# Shaping a Nanobody Against a PRD Domain

The target was a PRD domain from Eubacteriales, a type of regulatory module found in bacterial proteins that control sugar use. Its binding site spanned several helices and the loops beside them.

Target sequence: MNEMETLYERLAILEQGGLITPHVSEQVKKIIGLVFERKERPDMEKLEMFTTHIAMAIQRILNGERENPLDDAVLAGLREEAVYPDAERFAQNIYEHTDIEFPEVEKGYLVVHLCNLFS

Starting nanobody sequence: QLQLVESGGGLVQAGGSLRLSCTASGSIYGSGWFRQGPGKEREFVAVITSNGDSTLYVDSVKGRFTISRDNAKNTLYLQMNSLKSEDTAVYYCAAGNTSKEVLIYWGKGTRVTVSS

Here is the predicted structure of the unmutated complex.
């Protein structure tokens, strides 16, 4: 099973398990496509976990659910990560290539997950 | 309107085990477990398909936690073994009662505290 199919199978289990809708699955597939367009690819293990994280985040956004704000100290620490510029640029690509309107608190969590993904 | 009630949480020493239950007021289609620690994002823990054929776990619990369901009792379970302090959280079950109702219903949560 190739890398793309492995990630798609993960999404299918989440969908069949009733945790995400087909629309969320489609949006995450767009994000996966953006990852595969990158010159440097993250570890497959990290990408599998990121796929689950972003799917859950998008679903809760569409459900109108709110997360607790990210700690200010965590936010400050993110900007010191070597990968932070790449993570922030990638987040912008996600906003531009999906139909999801990320609330501010969710943008913070997204950058946390992207920093982990690209580290 | 589906009501979900979690139980089985408590205080346990690291290395110990707990079994969480989530009982629904009616039939469950899709279902899973989530958790949220203090100051943290709600984290997916496990999902099981409606027919029970497939499961998926967050990596940090794989091999230690087992999700299962008993459709005759409208109940979802999470067996938690080899507990670690980082498993400390409020655990929530989530479910829909049709294929079109995704994560619409949530329990109020059950607290799990893992001490060293």
């Amino acid at each position: 099973m190739n890398e793309m199919e492995t990630l798609y199978e993960r999404l299918a289990i989440l969908e069949q398990g009733g945790l995400i809708t087909p629309h969320v699955s489609e949006q995450v597939k767009k994000i996966i496509g953006l990852v595969f367009e990158r010159k440097e690819r993250p570890d497959m293990e990290k990408l599998e976990m990121f796929t689950t994280h972003i799917a859950m985040a998008i679903q809760r956004i569409l459900n109108g659910e709110r997360e607790n704000p990210l700690d200010d100290a965590v936010l400050a620490g993110l900007r010191e990560e070597a990968v932070y510029p790449d993570a922030e640029r990638f987040a912008q690509n996600i906003y531009e290539h999906t139909d999801i309107e990320f609330p501010e608190v969710e943008k913070g969590y997204l950058v946390v997950h992207l920093c982990n993904l690209f580290s | 309107q589906l009501q979900l009630v979690e139980s089985g949480g408590g205080l346990v020493q690291a290395g110990g085990s707990l079994r969480l239950s989530c009982t629904a007021s009616g039939s469950i289609y899709g279902s899973g477990w989530f958790r949220q620690g203090p100051g943290k994002e709600r984290e997916f823990v496990a999902v099981i398909t409606s027919n029970g054929d497939s499961t998926l776990y967050v990596d940090s619990v794989k091999g230690r936690f087992t999700i299962s369901r008993d459709n005759a009792k409208n109940t979802l379970y999470l067996q938690m073994n080899s507990l670690k302090s980082e498993d400390t959280a409020v655990y929530y079950c989530a479910a829909g009662n049709t294929s079109k109702e995704v994560l619409i219903y949530w329990g109020k949560g059950t607290r799990v505290t893992v001490s060293s």

All structures here were modeled, and every effect on binding was a prediction rather than a measurement. Numbering runs sequentially along each chain, not by an antibody scheme.

In the starting complex, binder F34, F44 and V47 covered a largely nonpolar surface around target L14, L19, T52 and M56. Binder L56 and T49 lay along the target helix carrying R10 and Q16, which led into the G17 loop. Elsewhere, binder E41 formed a salt bridge with target R60, while binder Q36, R42 and W106 hydrogen-bonded to the target loop carrying E65 and E67.

Each candidate carried substitutions in the binder and was compared with the parent, meaning the best design so far.

## The R10 helix and the adjoining loop

The first candidate combined G to S at position 30 with L to Q at position 56, and the predicted effect on binding was strongly negative. In the parent, G30 had grazed target G17 and G18, while L56 had rested against target R10 and L14. The candidate could not be placed reliably on the target. A polar amide may have been a poor replacement for leucine, though neither substitution was isolated.

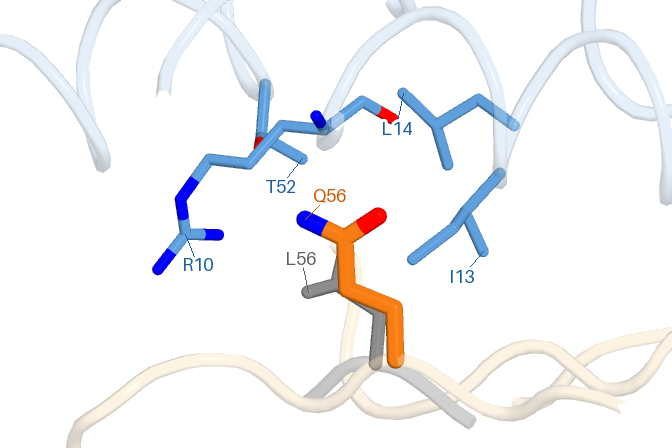
L to Q at position 56 near target R10, I13, L14 and T52, with the old side chain gray, the new one orange and target residues blue. Dashes in these pictures mark polar contacts in a single prediction; the text counts only contacts that most of the models share.

Once I to L at position 48 and L to H at position 56 were introduced, the modeled interaction weakened sharply. Binder I48 had only brushed target G17, so suspicion fell mainly on histidine, a polar ring replacing the leucine beside target L14. No dependable binding geometry emerged to test that reading.

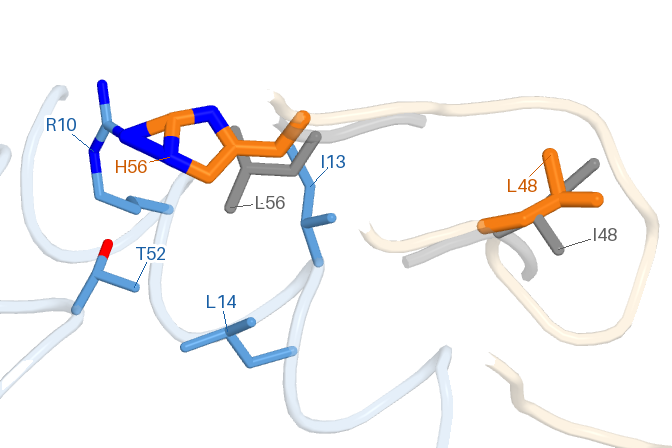
L to H at position 56 and I to L at position 48, with target R10, I13, L14 and T52.

Pairing Y to R at position 29 with I to E at position 48 was likely a setback. Binder Y29's faint contact with target Q16 disappeared, E48 stayed marginally in reach of target G17, and binder F44 lost its packing against target L14. A charge at a formerly hydrophobic position may have disturbed the surrounding framework.

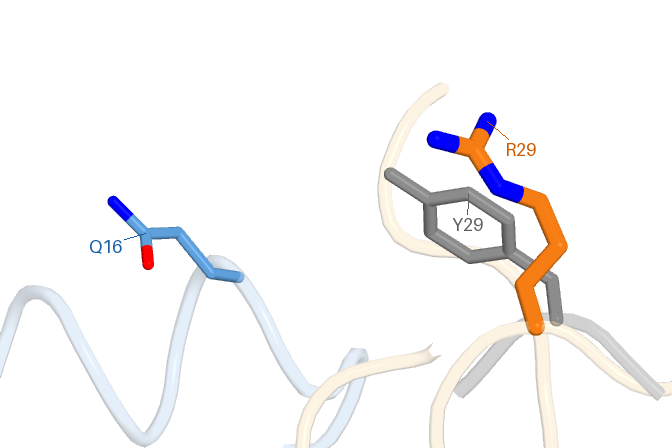
Y to R at position 29, beside target Q16.

With T to S at position 49, the modeled complex seemed more loosely bound. Both side chains lay against target Q16, and binder D59 even gained a salt bridge to target R10, so the contacts did not explain the decline. Threonine's extra methyl group may have improved the fit or steadied the strand.

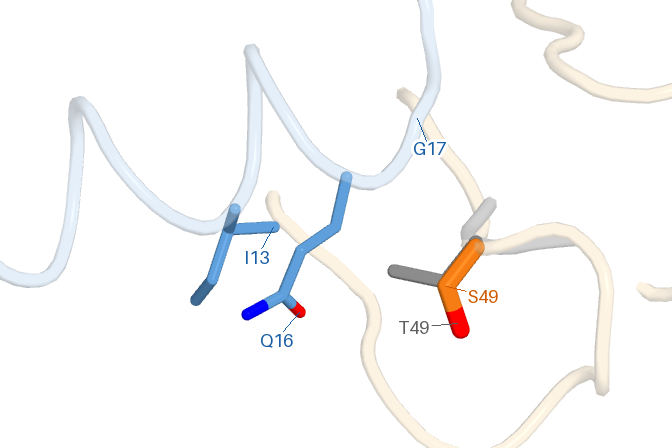
T to S at position 49, with target I13, Q16 and G17.

In this binder, G to R at position 32 together with S to T at position 50 greatly reduced predicted binding. G32 had lightly touched target L19, and S50 target Q16, but the candidate had no trustworthy placement. Arginine plausibly needed more room than glycine had occupied, although the threonine could have contributed.

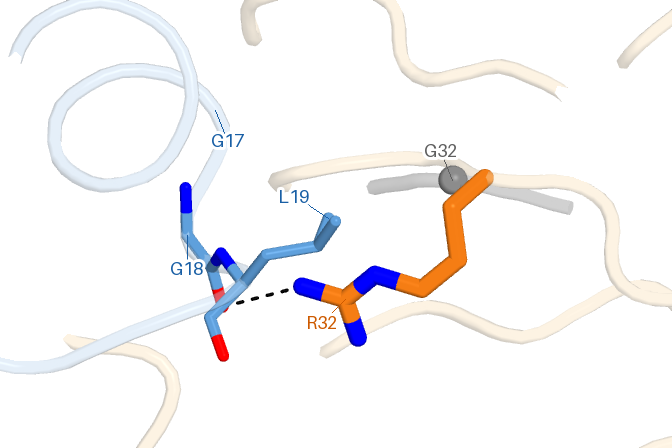
G to R at position 32, with target G17, G18 and L19.

The variant with L to Y at position 56 was expected to bind much less tightly than the parent. Leucine's packing against target R10 and L14 gave way to an uncertain arrangement of the whole complex. This substitution stood alone, suggesting that the site suited a compact aliphatic group better than a large, hydroxyl-bearing ring.

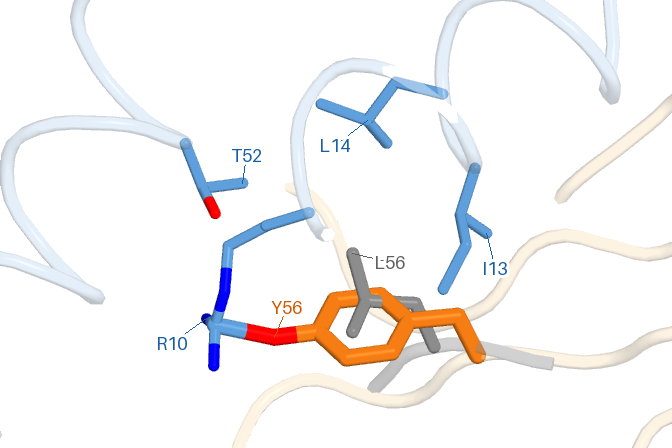
L to Y at position 56, with target R10, I13, L14 and T52.

The computed effect of I to F at position 48 was negative. Phenylalanine kept a glancing contact with target G17 and also brushed target L19. However, binder S31 lost its backbone hydrogen bond to target G17, and binder F44 lost contact with target L14 and L19. The larger ring apparently acted indirectly, unsettling other parts of the interface.

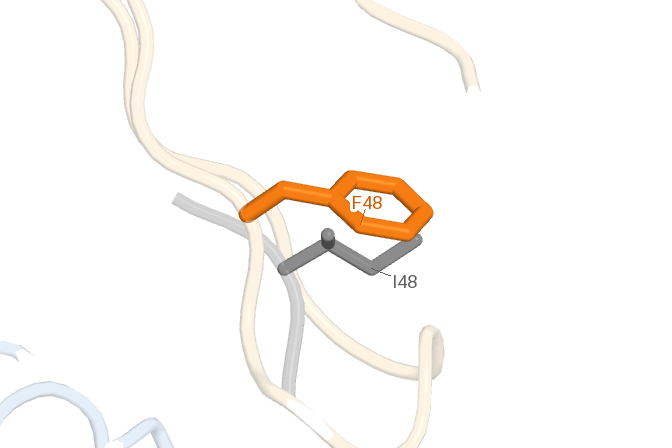
I to F at position 48, with no target residue close enough to be drawn.

Once S to N at position 54 and L to K at position 56 were made, the predicted interaction became far weaker. Binder S54 had just reached target I13, and the new contacts could not be assigned with confidence. Lysine would have brought a positive charge near target R10 while removing leucine's branched surface, a plausible but unisolated cause.

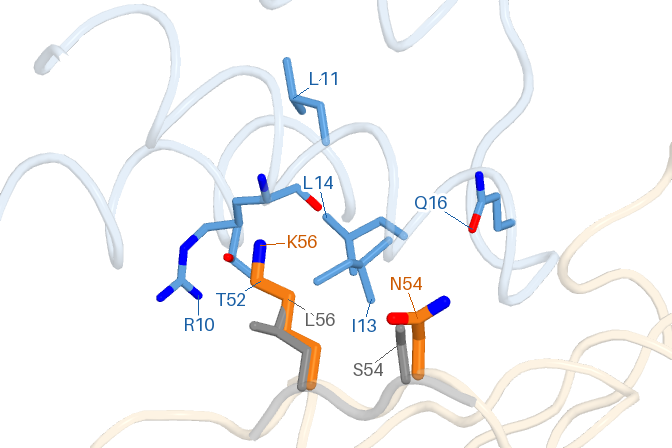
L to K at position 56 and S to N at position 54, laid onto the parent's pose, with target R10, I13, L14 and Q16.

Combining L to Y at position 56 with L to E at position 103 was predicted to be a major setback. Binder L103 had made no consistent target contact, and the candidate found no reliable orientation. Tyrosine alone had already produced a similar result, so the glutamate's effect could not be read.

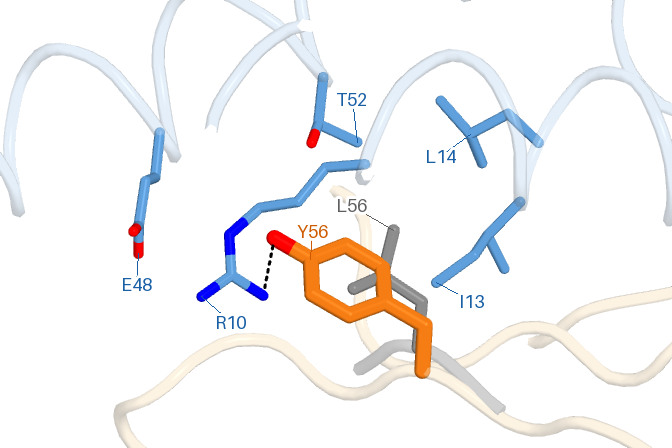
L to Y at position 56, with target R10, I13, L14, E48 and T52.

With L to F at position 56, the computed complex seemed much more loosely bound. The ring lay against target R10 and I13, whereas leucine had met target R10 and L14. Hydrophobicity alone therefore appeared insufficient, and leucine's shape probably mattered for reaching target L14.

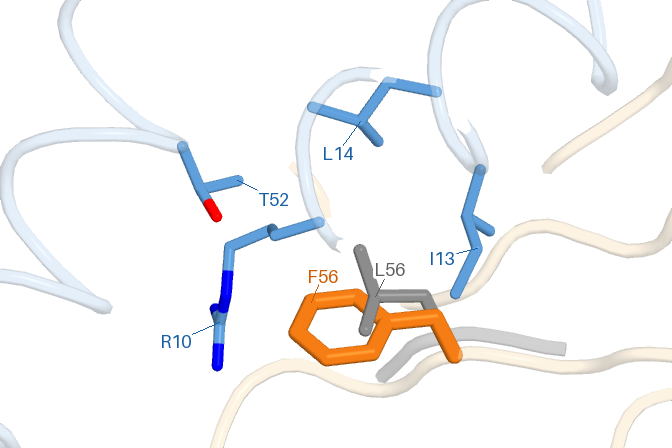
L to F at position 56, with target R10, I13, L14 and T52.

## Around target G18, T21 and Q59

In this binder, V to N at position 102 with L to W at position 103 left predicted binding about the same. V102 had nestled against target I20, T21 and Q59, of which asparagine retained only T21. W103 gained a light touch on target N63. Either this edge was tolerant or the substitutions offset each other, and the parent was retained.

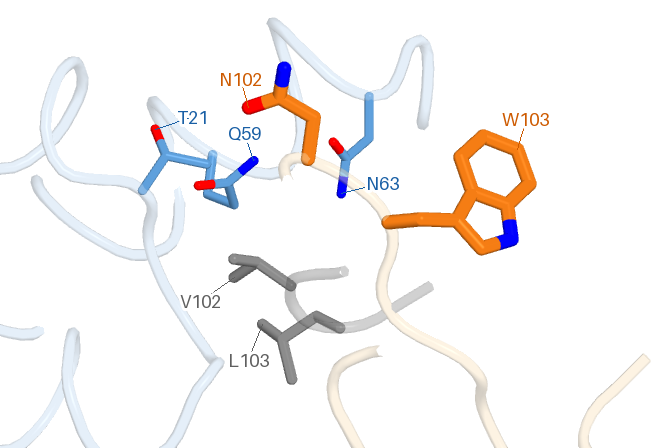
V to N at position 102 and L to W at position 103, with the parent laid onto the new pose beside target T21, Q59 and N63.

The variant carrying T to S at position 49 and L to R at position 103 was expected to bind less tightly than the parent. S49 still met target Q16, and neither residue at position 103 held a steady contact, but binder F44 lost its packing against target L19. The result resembled that of the serine alone.

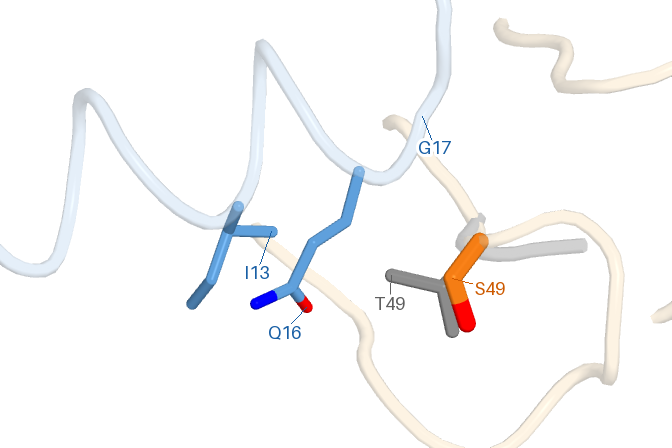
T to S at position 49, near target I13, Q16 and G17.

The joint effect of G to N at position 30 and S to L at position 31 was predicted to be negative. N30 lay against target G17 and G18 and hydrogen-bonded to the G17 backbone. Binder D59 also gained a salt bridge to target R10, and binder L103 a backbone hydrogen bond to target G18. Yet position 31 lost its backbone bond to target G17, and binder F44 parted from target L14. These losses apparently outweighed the new polar contacts.

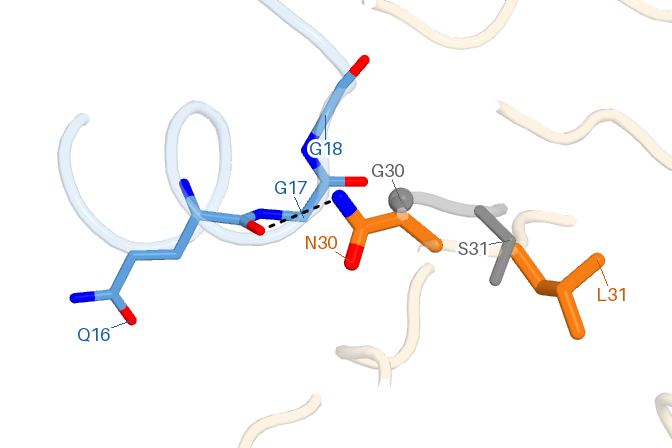
G to N at position 30 and S to L at position 31, with target Q16, G17 and G18.

Once G to R at position 96 was introduced, the modeled interaction strengthened, and this candidate replaced the starting design as the parent. Glycine had made no steady contact, whereas arginine lay against target G18 and hydrogen-bonded to its backbone. A glycine in a loop leaves its backbone accessible, which probably suited a long hydrogen-bond donor. Binder S50 also gained a backbone bond to target Q16, while binder I104 and W106 settled against target Q59 and E65, respectively.

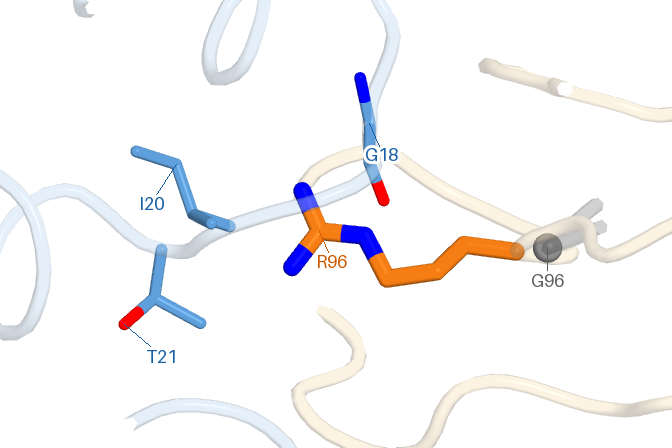
G to R at position 96, with target G18, I20 and T21.

## From the nonpolar patch to the E65 loop

Adding V to T at position 47 and L to F at position 56 was likely a large setback for modeled binding. Threonine kept valine's contact with target L19 but not with G17, and phenylalanine again met target I13 instead of L14. Binder S50, S54 and D59 also lost interactions with target Q16, I13 and M49, respectively. Because phenylalanine had been costly alone, the threonine's share remained unknown.

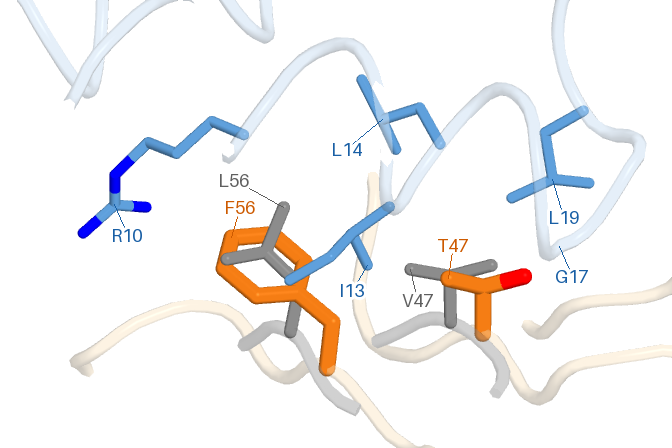
V to T at position 47 and L to F at position 56, with target R10, I13, L14, G17 and L19.

With L to K at position 103 and I to R at position 104, the predicted complex seemed more tightly bound, and both substitutions were carried forward. I104 had rested against target L19 and Q59. Arginine instead hydrogen-bonded to the backbone of target L19 and formed a salt bridge with target E65. K103 gave up leucine's contact with target N63, while binder F44 gained one with target M56. The contacts pointed to arginine's reach and charge, although the pair was not separated.

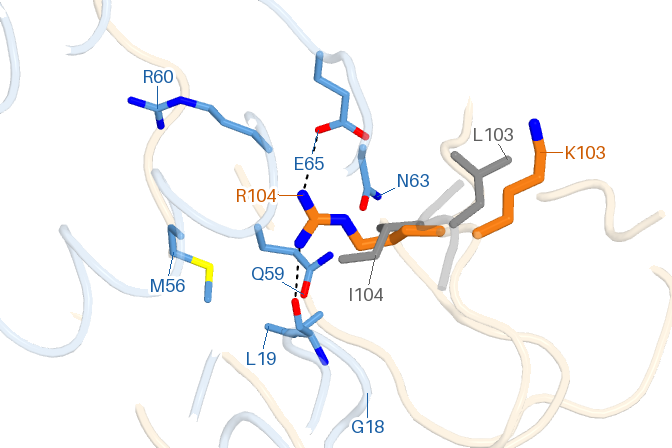
I to R at position 104 and L to K at position 103, with target L19, M56, Q59, N63 and E65.

In this binder, L to Y at position 56 with R to I at position 104 sharply reduced computed binding. Tyrosine hydrogen-bonded to target R10 and stayed against target I13, but missed target L14. Isoleucine lay against target L19 and Q59 without arginine's hydrogen bond or salt bridge. Among other shifts, binder R42 lost its hydrogen bond to target E67, and binder E41 sat near that residue's like charge. Both substitutions may have contributed.

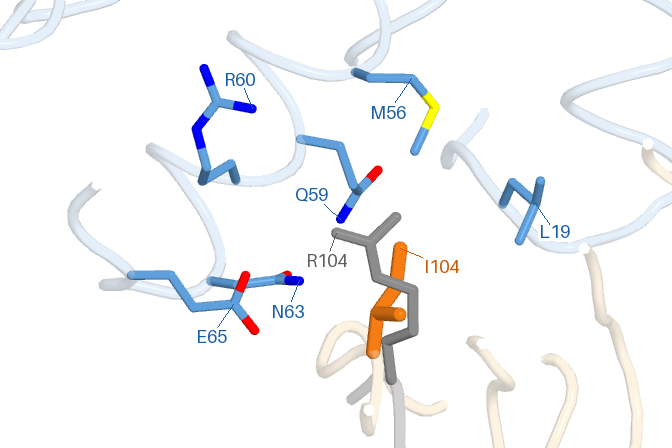
R to I at position 104, with target L19, M56, Q59, R60, N63 and E65.

## The target backbone from Q16 to G18

The variant with S to F at position 54 and R to Y at position 96 was expected to bind far less tightly than the parent. S54 had fitted against target I13, and R96 had bonded to the backbone of target G18. The candidate had no credible docked arrangement, so crowding by phenylalanine and loss of arginine's hydrogen bond both remained possible causes.

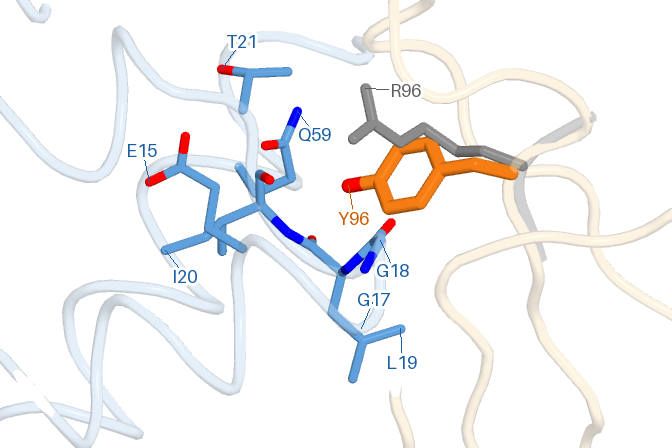
R to Y at position 96, laid onto the parent's pose, with target G17, G18, L19, I20 and T21.

The predicted effect of S to G at position 31 with S to W at position 50 was positive, and both were kept. G31 preserved the backbone hydrogen bond to target G17, which required no side chain. W50 likewise preserved the backbone bond to target Q16 and added packing against that residue. Binder Y29 also closed onto target Q16, and binder R104 onto target L19 and Q59, although binder F44 lost target M56. The broad indole surface offered a plausible explanation, but glycine's flexibility could also have helped.

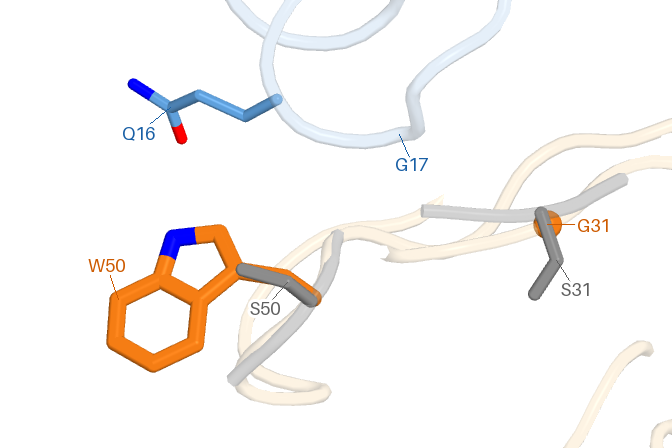
S to G at position 31 and S to W at position 50, with target Q16 and G17.

## The whole interface

That last candidate was the best overall and was predicted to bind far better than the start, with a confidently modeled interface. It differed from the start by carrying G31, W50, R96, K103 and R104.

Final nanobody sequence: QLQLVESGGGLVQAGGSLRLSCTASGSIYGGGWFRQGPGKEREFVAVITWNGDSTLYVDSVKGRFTISRDNAKNTLYLQMNSLKSEDTAVYYCAARNTSKEVKRYWGKGTRVTVSS

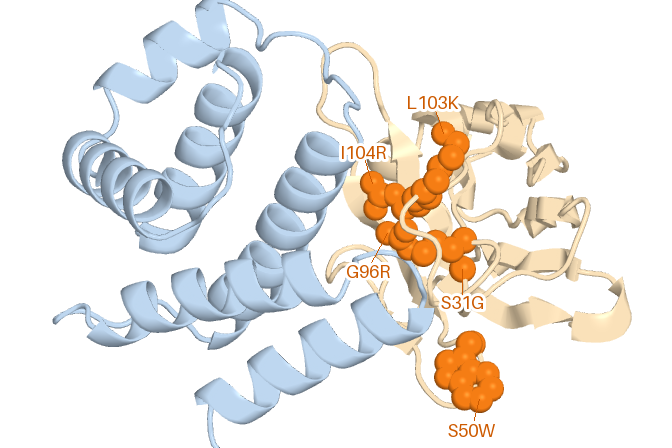
The final complex, with the target pale blue, the binder pale orange and side chains that differ from the start as orange spheres.

The predictions favored a hydrophobic center, with binder F34, F44, V47 and L56 covering the surface around target L14 and L19. Position 56 called for leucine: aromatic replacements were very costly alone, and polar or charged ones appeared only in candidates that fared much worse. Threonine was preferred to serine at position 49, and isoleucine to phenylalanine at position 48.

Around that center, the models favored long hydrogen-bond donors, with binder R96 reaching the backbone of target G18 and binder R104 reaching target L19 and E65. They also favored backbone pairing from binder positions 31 and 50 to target G17 and Q16, with aromatic cover over Q16. Of the retained substitutions, only R96 was assessed alone. The polar contacts of binder Q36, E41, R42 and W106 were present in the final design but were never directly tested.

The changes to avoid, on these predictions, were replacing L56, adding bulk at position 48 and, less certainly, at positions 32 and 54, and gaining peripheral contacts at the cost of the binder's hold on target L14, G17 and L19.